Target, an EVE domain-containing protein from the Patescibacteria group: MVDLGLTCLDGIYKQFQNKVWAEKLLKEEGIEFETRWGKAIGIETGNDEVVHTGQKQGYVLVVRKDPKKGYVRIKSLPDPKMNLTRLAEVLKKTDPEATWFLHASKHMILNGSTKNPKMKSTRLSLGEIIEVIKEC

Starting design, an 83-residue helical minibinder: QHSMSSSELKEQLANALYEAKWYFRDENWENTFDRQIEIEMRAESGEGGGEAKEELEEFEAEQEAAEAAFDLLYLFLILLVLA

Co-folded model of the target and the binder:
């Protein structure tokens, strides 16, 4: 039991270093907003750890927009009551020329990916995406 | 010398198990999203729309089963820790 936990802790330790940086980014650059599910946060950054860090800080939804590529990730808590289907539909109507995918779990939306070059990045700013979420 | 009580050890293990459950679910979502996108893009290109729909249904069933398995494993491990 303890030896297995120490192996898991090595992985957690490496993520802890990235998490400290993500916590600073969320505090300094995060945009808090209210949704019908609760308090959410949006941030423009290349740091992938902000999503998990934001959720651990109590945000029900985290929006990350990559400042260089414009790619957007939206993740909700893995709460069965949260479902991003309507949000994905509204985003597709708001920016129909961009490629929006809703993960089958209904807890993650993606716009843009280097792994899928046919995906078209959104022209919406982080602020515009936040306003769409607030209206849902 | 500081030693952890049984209750403090159980709490630390439960927190670690919750973190592990969250990590595995998130990894599964990230690892499978590209496959979902490929299936959906094939449907948009017009190649076998009914076949792509069937593949998407199978993918969604696999995701639901994976979510249930993560939840059951977590519950099982928590009960072991608390026993």
């Amino acid at each position: 039991m303890v030896d297995l936990g120490l192996t898991c802790l090595d992985g957690i330790y490496k993520q802890f270093q990235n998490k400290v940086w993500a916590e600073k980014l969320l505090k300094e650059e995060g945009i808090e907003f209210e949704t019908r599910w609760g308090k959410a946060i949006g941030i423009e950054t290349g740091n992938d750890e902000v999503v998990h860090t934001g959720q651990k800080q109590g945000y029900v939804l985290v929006v990350r927009k990559d400042p260089k590529k414009g790619y957007v990730r939206i993740k909700s808590l893995p709460d069965p009551k949260m479902n991003l289907t309507r949000l994905a539909e509204v985003l597709k109507k708001t920016d129909p020329e961009a490629t929006w995918f809703l993960h089958a779990s209904k807890h993650m939306i993606l716009n843009g990916s280097t792994k899928n070059p046919k995906m078209k990045s959104t022209r919406l700013s982080l602020g515009e995406i936040i306003e769409v979420i607030k209206e849902c | 010398q500081h030693s952890m009580s049984s209750s403090e050890l159980k709490e630390q293990l439960a927190n670690a198990l919750y973190e592990a459950k969250w990590y595995f679910r998130d990894e599964n979502w990230e690892n499978t999203f590209d496959r979902q996108i490929e299936i959906e893009m094939r449907a948009e290109s017009g190649e076998g729309g009914g076949e792509a729909k069937e593949e998407l249904e199978e993918f969604e069933a696999e995701q639901e089963a994976a979510e249930a398995a993560f939840d059951l494993l977590y519950l099982f491990l928590i009960l072991l820790v608390l026993a």

The target site spans a helical stretch bearing His52, Gln55 and Lys56, strands carrying Arg73, Lys75, Met108 and Leu110, and loops that include Pro78, Phe101, His103 and Met119. The starting design has no well-defined placement on the target and is the first running best. All structures and binding effects here are computed and would need confirming by experiment.

## Trial 1: positions 19, 22 and 40

p.Glu19Leu/p.Trp22Phe/p.Glu40Ala is likely a setback. The binder's first helix loses two negative charges and gets a smaller aromatic ring. Neither design docks convincingly, so contacts cannot explain the difference.

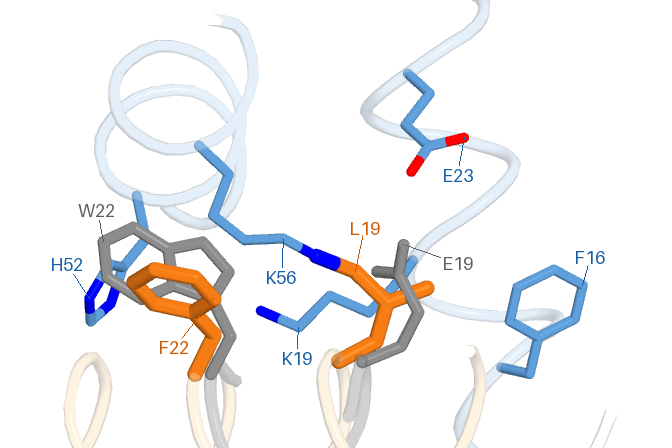
p.Glu19Leu and p.Trp22Phe near target Lys19, His52 and Lys56, with the old binder superposed on the new pose, old side chains gray, new ones orange and target residues blue. Only one of the repeated predictions is pictured each time, with dashes for its possible hydrogen bonds; some don't hold up in repeat predictions, and the text doesn't count them.

## Trial 2: positions 22 and 59

The p.Trp22Lys/p.Phe59Ile variant may well bind less tightly than the running best, by prediction. Each binder helix gives up an aromatic residue, and the placement stays uncertain.

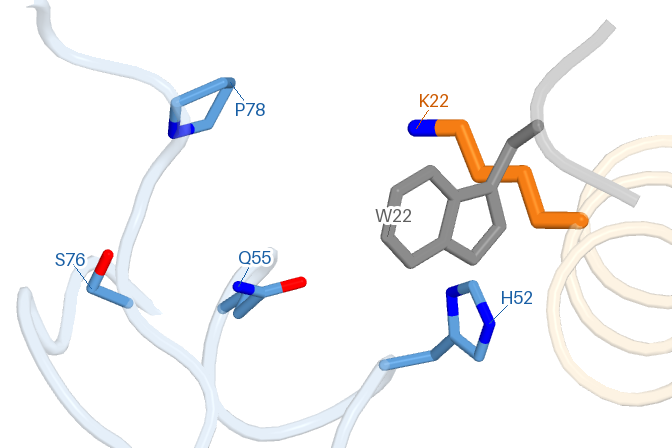
p.Trp22Lys with target His52, Gln55 and Pro78.

## Trial 3: positions 23, 30 and 37

p.Tyr23His/p.Glu30His/p.Ile37Gln is predicted to make binding weaker. The first helix trades a phenol, a carboxylate and a branched hydrocarbon for polar, largely neutral groups, with no reliable interface to interpret.

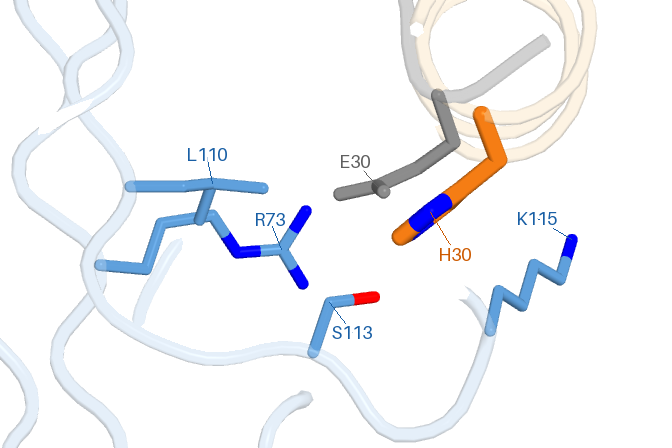
p.Glu30His near target Arg73, Ser113 and Lys115, with the old binder superposed on the new pose.

## Trial 4: positions 25, 33 and 67

p.Arg25Glu/p.Phe33Met/p.Glu67Lys is likely a wash. Each helix has a charge reversed, and a rigid ring in the first becomes a flexible chain. With neither design clearly docked, this says little about what those positions tolerate.

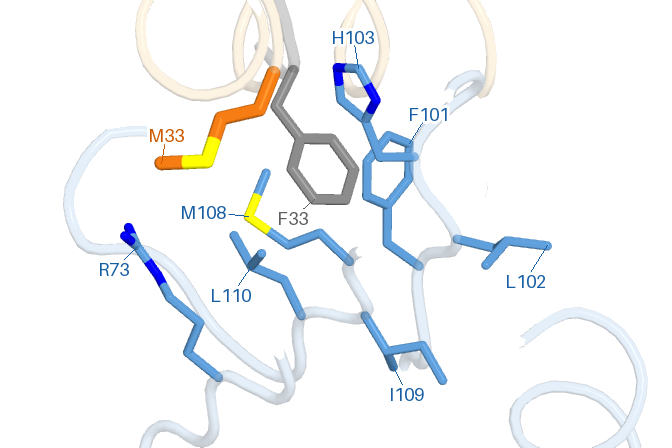
p.Phe33Met with target Phe101, Met108 and Leu110.

## Trial 5: positions 36 and 38

The p.Gln36Glu/p.Glu38Asp variant is expected to bind less tightly than the running best. The first helix gains one acid and has another shortened, but no trustworthy contacts show why that costs anything.

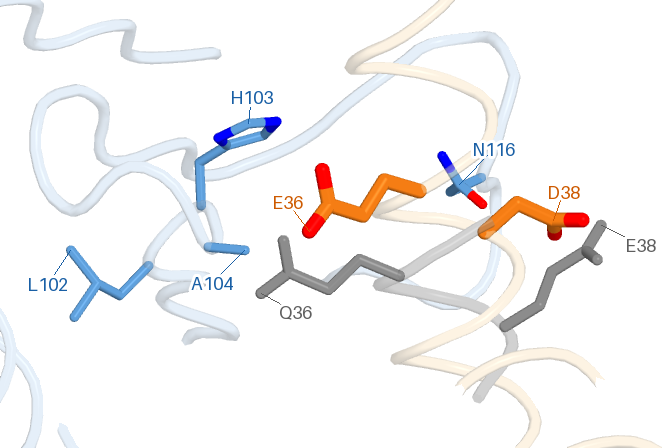
p.Gln36Glu and p.Glu38Asp with target Leu102, His103 and Ala104.

## Trial 6: position 40

p.Glu40Phe weakens predicted binding. An aromatic ring replaces an acid late in the first helix, and the added hydrophobic surface does not settle the binder on the target.

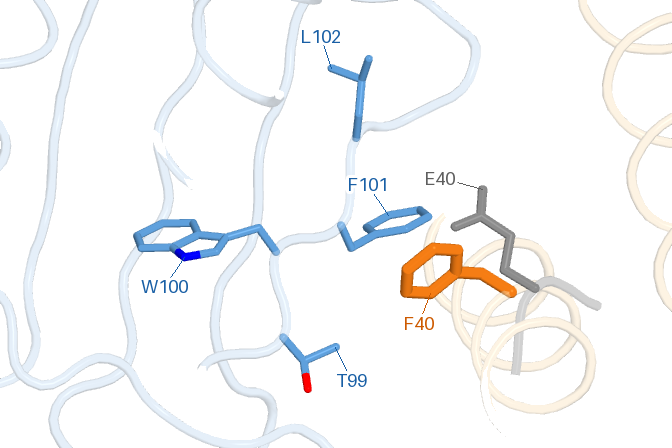
p.Glu40Phe with target Thr99, Trp100 and Phe101.

## Trial 7: positions 19, 30 and 34

p.Glu19Arg/p.Glu30Asp/p.Asp34Ile is likely a step back. The first helix becomes less acidic, which could be unhelpful against a lysine-rich site, though there is no dependable pose to support that reading.

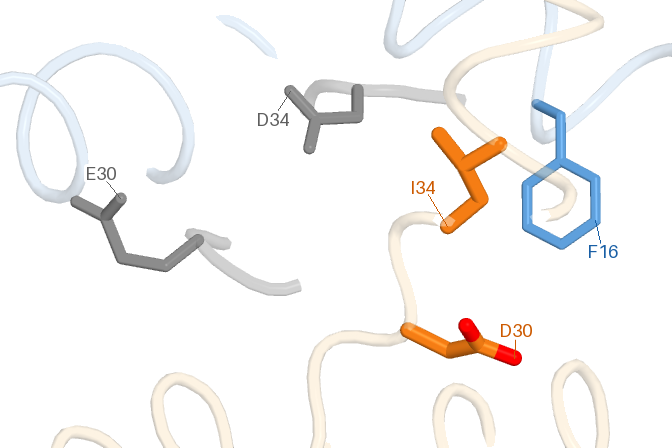
p.Glu30Asp and p.Asp34Ile with target Phe16, the old binder superposed on the new pose.

## Trial 8: positions 19 and 29

The p.Glu19Asp/p.Trp29Glu variant is predicted to bind about as tightly as the running best. In the first helix, one acid is shortened and another replaces a bulky indole. Docking remains unresolved.

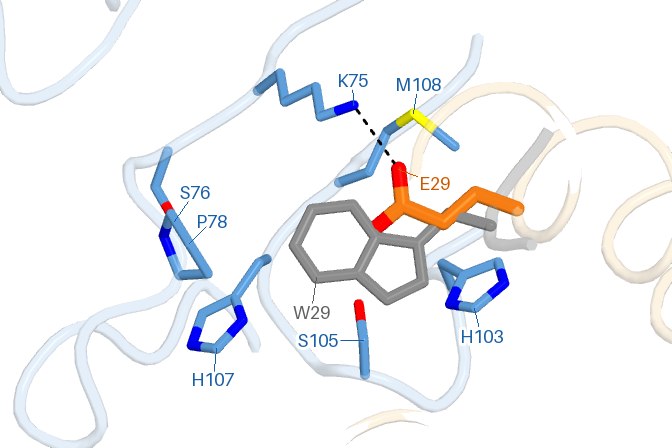
p.Trp29Glu with target Lys75, His103 and Ser105.

## Trial 9: position 60

p.Glu60Asp makes computed binding weaker. It removes a methylene from an acid in the second helix. Aspartate is the poorer helix former, but no contacts establish a cause, and the starting design remains the running best.

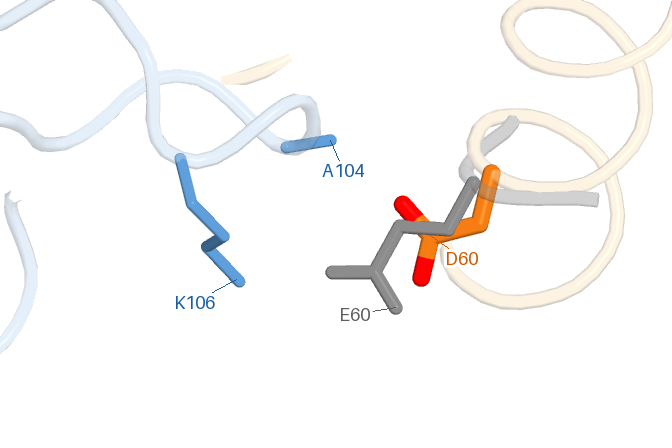
p.Glu60Asp with target Ala104 and Lys106.

## Trial 10: positions 18 and 22

p.Tyr18Phe/p.Trp22Tyr is likely an improvement, and the binder now takes a definite position. Its Tyr22, in the first helix, rests against target His52, Gln55 and Pro78 and hydrogen-bonds to Gln55, while its Phe18 makes no persistent contact. A ring with a polar tip plausibly suits this partly polar patch, although the two substitutions are not tested separately. Both are carried forward.

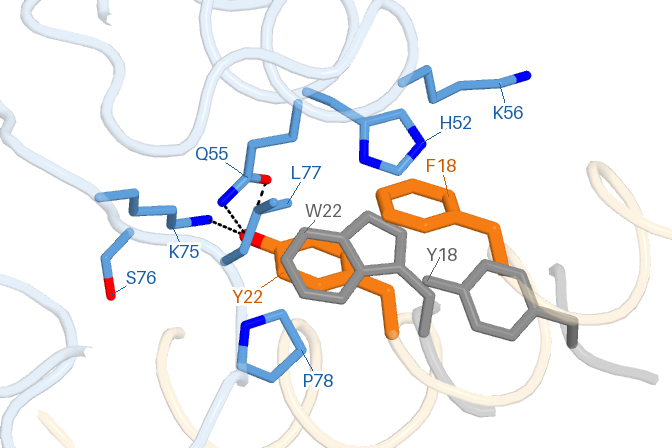
p.Tyr18Phe and p.Trp22Tyr with target His52, Gln55, Lys56 and Pro78.

## Trial 11: position 33

Taken alone, p.Phe33Tyr is predicted to bind far less tightly than the running best. Binder Phe33 sits against target Phe101, Leu102, His103, Met108 and Leu110, and with tyrosine the defined pose disappears. This mostly hydrophobic patch probably has no room or no partner for a hydroxyl.

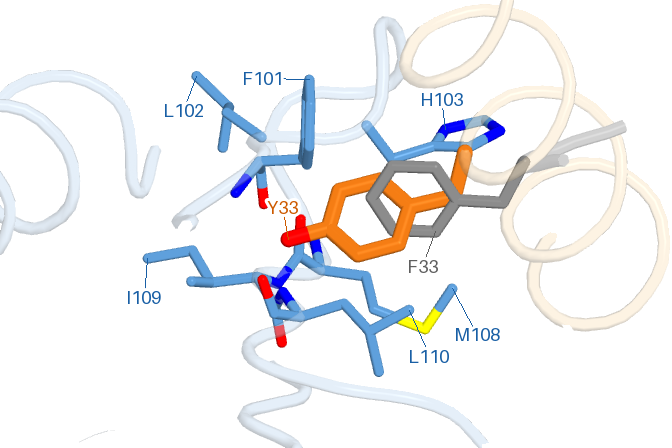
p.Phe33Tyr with target Phe101, Met108 and Leu110, the variant superposed on the earlier design's pose.

## Trial 12: position 22

p.Tyr22Thr makes predicted binding weaker. Tyrosine covers target His52, Gln55 and Pro78, whereas the threonine variant has no reliable placement. Threonine keeps a hydroxyl but presumably lacks the reach and flat surface to do the same job.

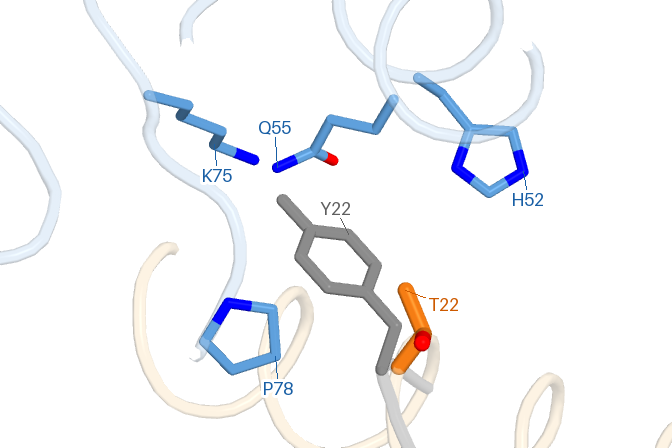
p.Tyr22Thr with target His52, Gln55 and Pro78.

## Trial 13: positions 37 and 62

p.Ile37Met/p.Glu62Lys is likely a setback. In the running best, binder Ile37 lies against target Phe101 and Met119, and Glu62, in the second helix, has no lasting contact. The variant no longer docks clearly, and the contacts do not tell us which substitution is responsible.

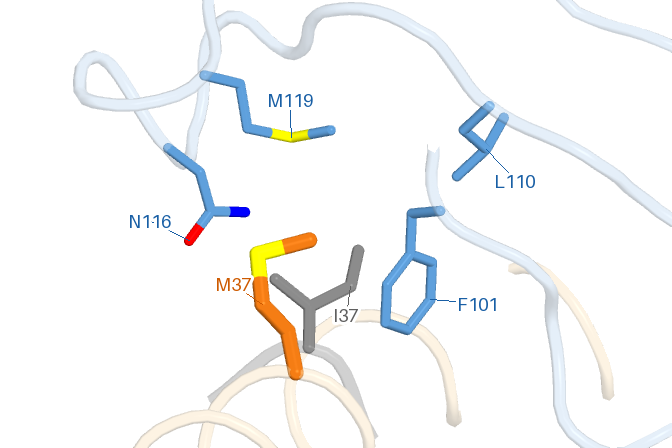
p.Ile37Met with target Phe101, Leu110 and Met119.

## Trial 14: positions 21, 29 and 37

The p.Lys21Asn/p.Trp29Glu/p.Ile37Met variant is expected to bind far more tightly than the running best. Binder Trp29 lay across target Lys75, Pro78, His103, Ser105 and His107. Glu29 instead forms a salt bridge with Lys75, hydrogen-bonds to Ser105 and leans on His103 and Met108. Binder Met37 keeps isoleucine's partners, Phe101 and Met119, so methionine is acceptable here, and Asn21 only grazes target Pro78, as lysine did.

The neighbors adjust too. Binder Asp26 gains a salt bridge to target Arg73, Tyr23 gains a hydrogen bond to Glu49, and Tyr22 exchanges Pro78 for Lys75. Binder Glu30 loses its salt bridge to Lys75, and Glu19 its packing against Lys56.

A carboxylate beside target Lys75 is an attractive explanation, but no variant isolates it. Glu29 also appeared in trial 8, with different companions and no gain, so context probably matters. All three substitutions are carried forward.

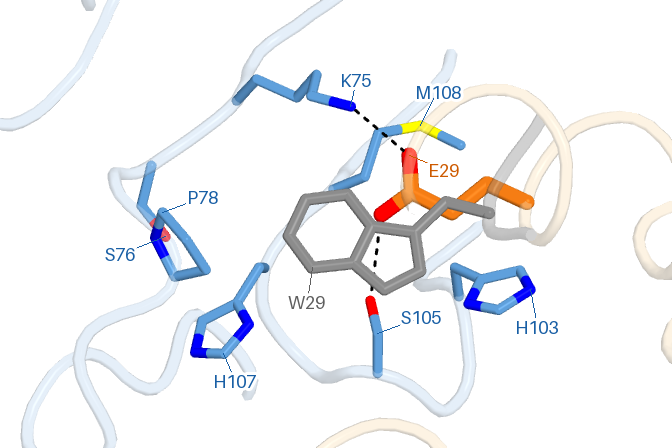
p.Trp29Glu with target Lys75, His103, Ser105 and Met108.

## Trial 15: positions 22, 34 and 59

p.Tyr22Phe/p.Asp34Ser/p.Phe59Tyr makes predicted binding much weaker. Beforehand, binder Tyr22 contacts target Val51, His52, Gln55 and Lys75, Asp34 brushes Lys115 and Asn116, and Phe59 rests on Ala104. Afterward the pose is lost. Removing a hydroxyl, removing a charge near a lysine or adding a hydroxyl beside an alanine could each contribute.

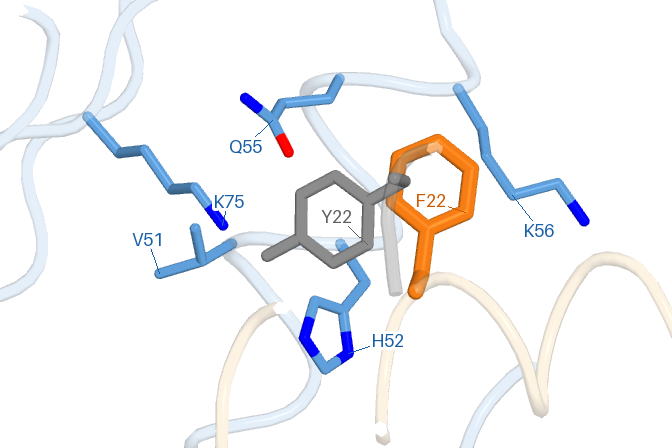
p.Tyr22Phe with target Val51, His52, Gln55 and Lys75.

## Trial 16: position 33

p.Phe33Ala is likely a major setback. The binder's ring touches target Phe101, Leu110, Ser113, Asn116 and Met119, while alanine reaches only Phe101. Together with the tyrosine result, this suggests that the docked binder needs a large, nonpolar side chain here.

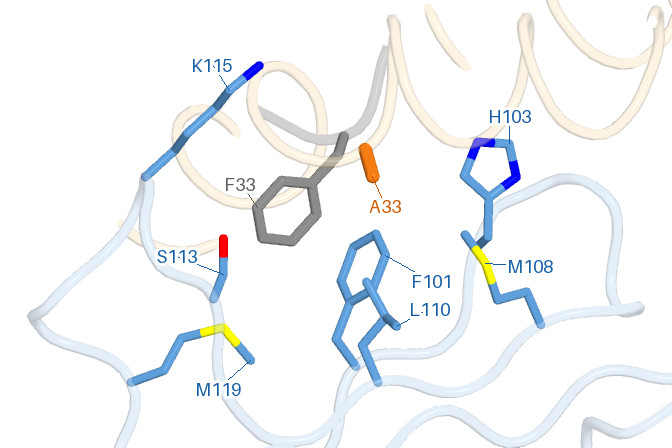
p.Phe33Ala with target Phe101, Leu110, Ser113 and Met119.

## Trial 17: position 19

Taken alone, p.Glu19Asp is predicted to bind more tightly than the running best. Binder Asp19 keeps glutamate's salt bridge to target Lys56 and adds a hydrogen bond to His52. Binder Asn15 also comes to rest on Lys56, though Glu29 loses its hydrogen bond to Ser105. The shorter side chain seems to place the carboxylate within reach of both partners, an advantage not apparent in the poorly docked variant of trial 8. The substitution is kept.

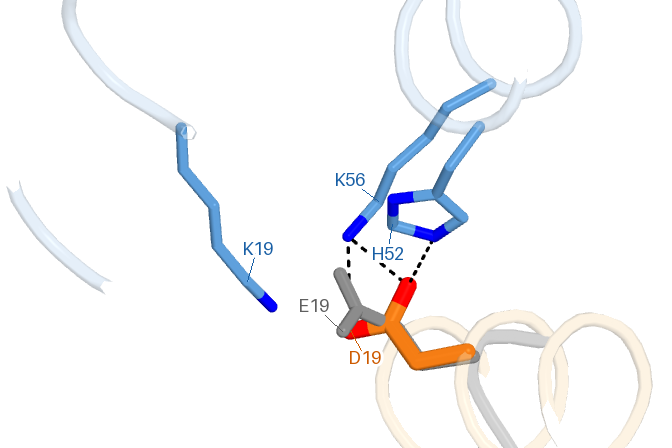
p.Glu19Asp with target Lys19, His52 and Lys56.

## The resulting design

The best design overall carries p.Tyr18Phe/p.Glu19Asp/p.Lys21Asn/p.Trp22Tyr/p.Trp29Glu/p.Ile37Met. It has a well-defined modelled interface and is predicted to bind far better than the start.

Its sequence: QHSMSSSELKEQLANALFDANYYFRDENEENTFDRQMEIEMRAESGEGGGEAKEELEEFEAEQEAAEAAFDLLYLFLILLVLA

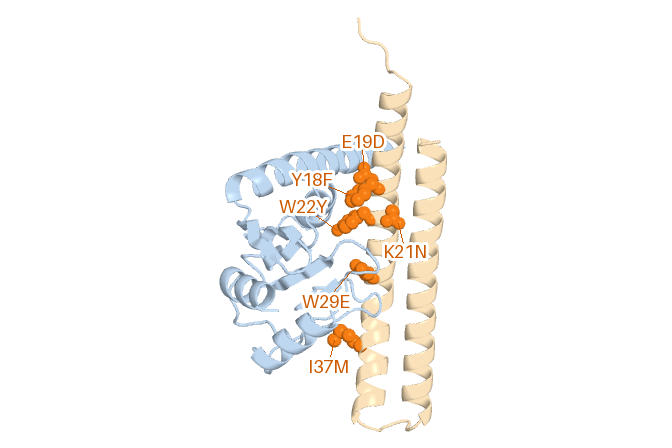
The whole final complex, with the target pale blue, the binder pale orange and side chains that differ from the start as orange spheres.

## What this target wants

The predictions favor one long helix that offers aromatic, acidic and hydrophobic groups to successive patches. At one end, binder Tyr22 lies against target Val51, His52, Gln55 and Lys75, flanked by Phe18 on Gln55 and Lys56 and by Tyr23 hydrogen-bonding to Glu49 and His52.

Acids meet the target's basic residues: binder Asp19 pairs with Lys56, Asp26 with Arg73 and Lys75, Glu29 with Lys75, and Glu30 with Lys115. Only at position 19 is the preferred acid established by a single substitution.

Farther along, binder Phe33 covers target Phe101 and Leu110, with Met37 beside it on Phe101 and Met119. Binder Thr32, Asp34 and Gln36 add hydrogen bonds to target His103, Asn116 and the backbone of Leu102 and Ala104, respectively. The second helix supports this through Phe59, Gln63 and Glu67, along the target loop from His103 to His107.

The predictions argue most clearly against shrinking binder Phe33 or giving it a hydroxyl, and against replacing Tyr22 with a small residue such as threonine. They also suggest that a substitution judged in a poorly docked binder deserves another look once the pose is settled.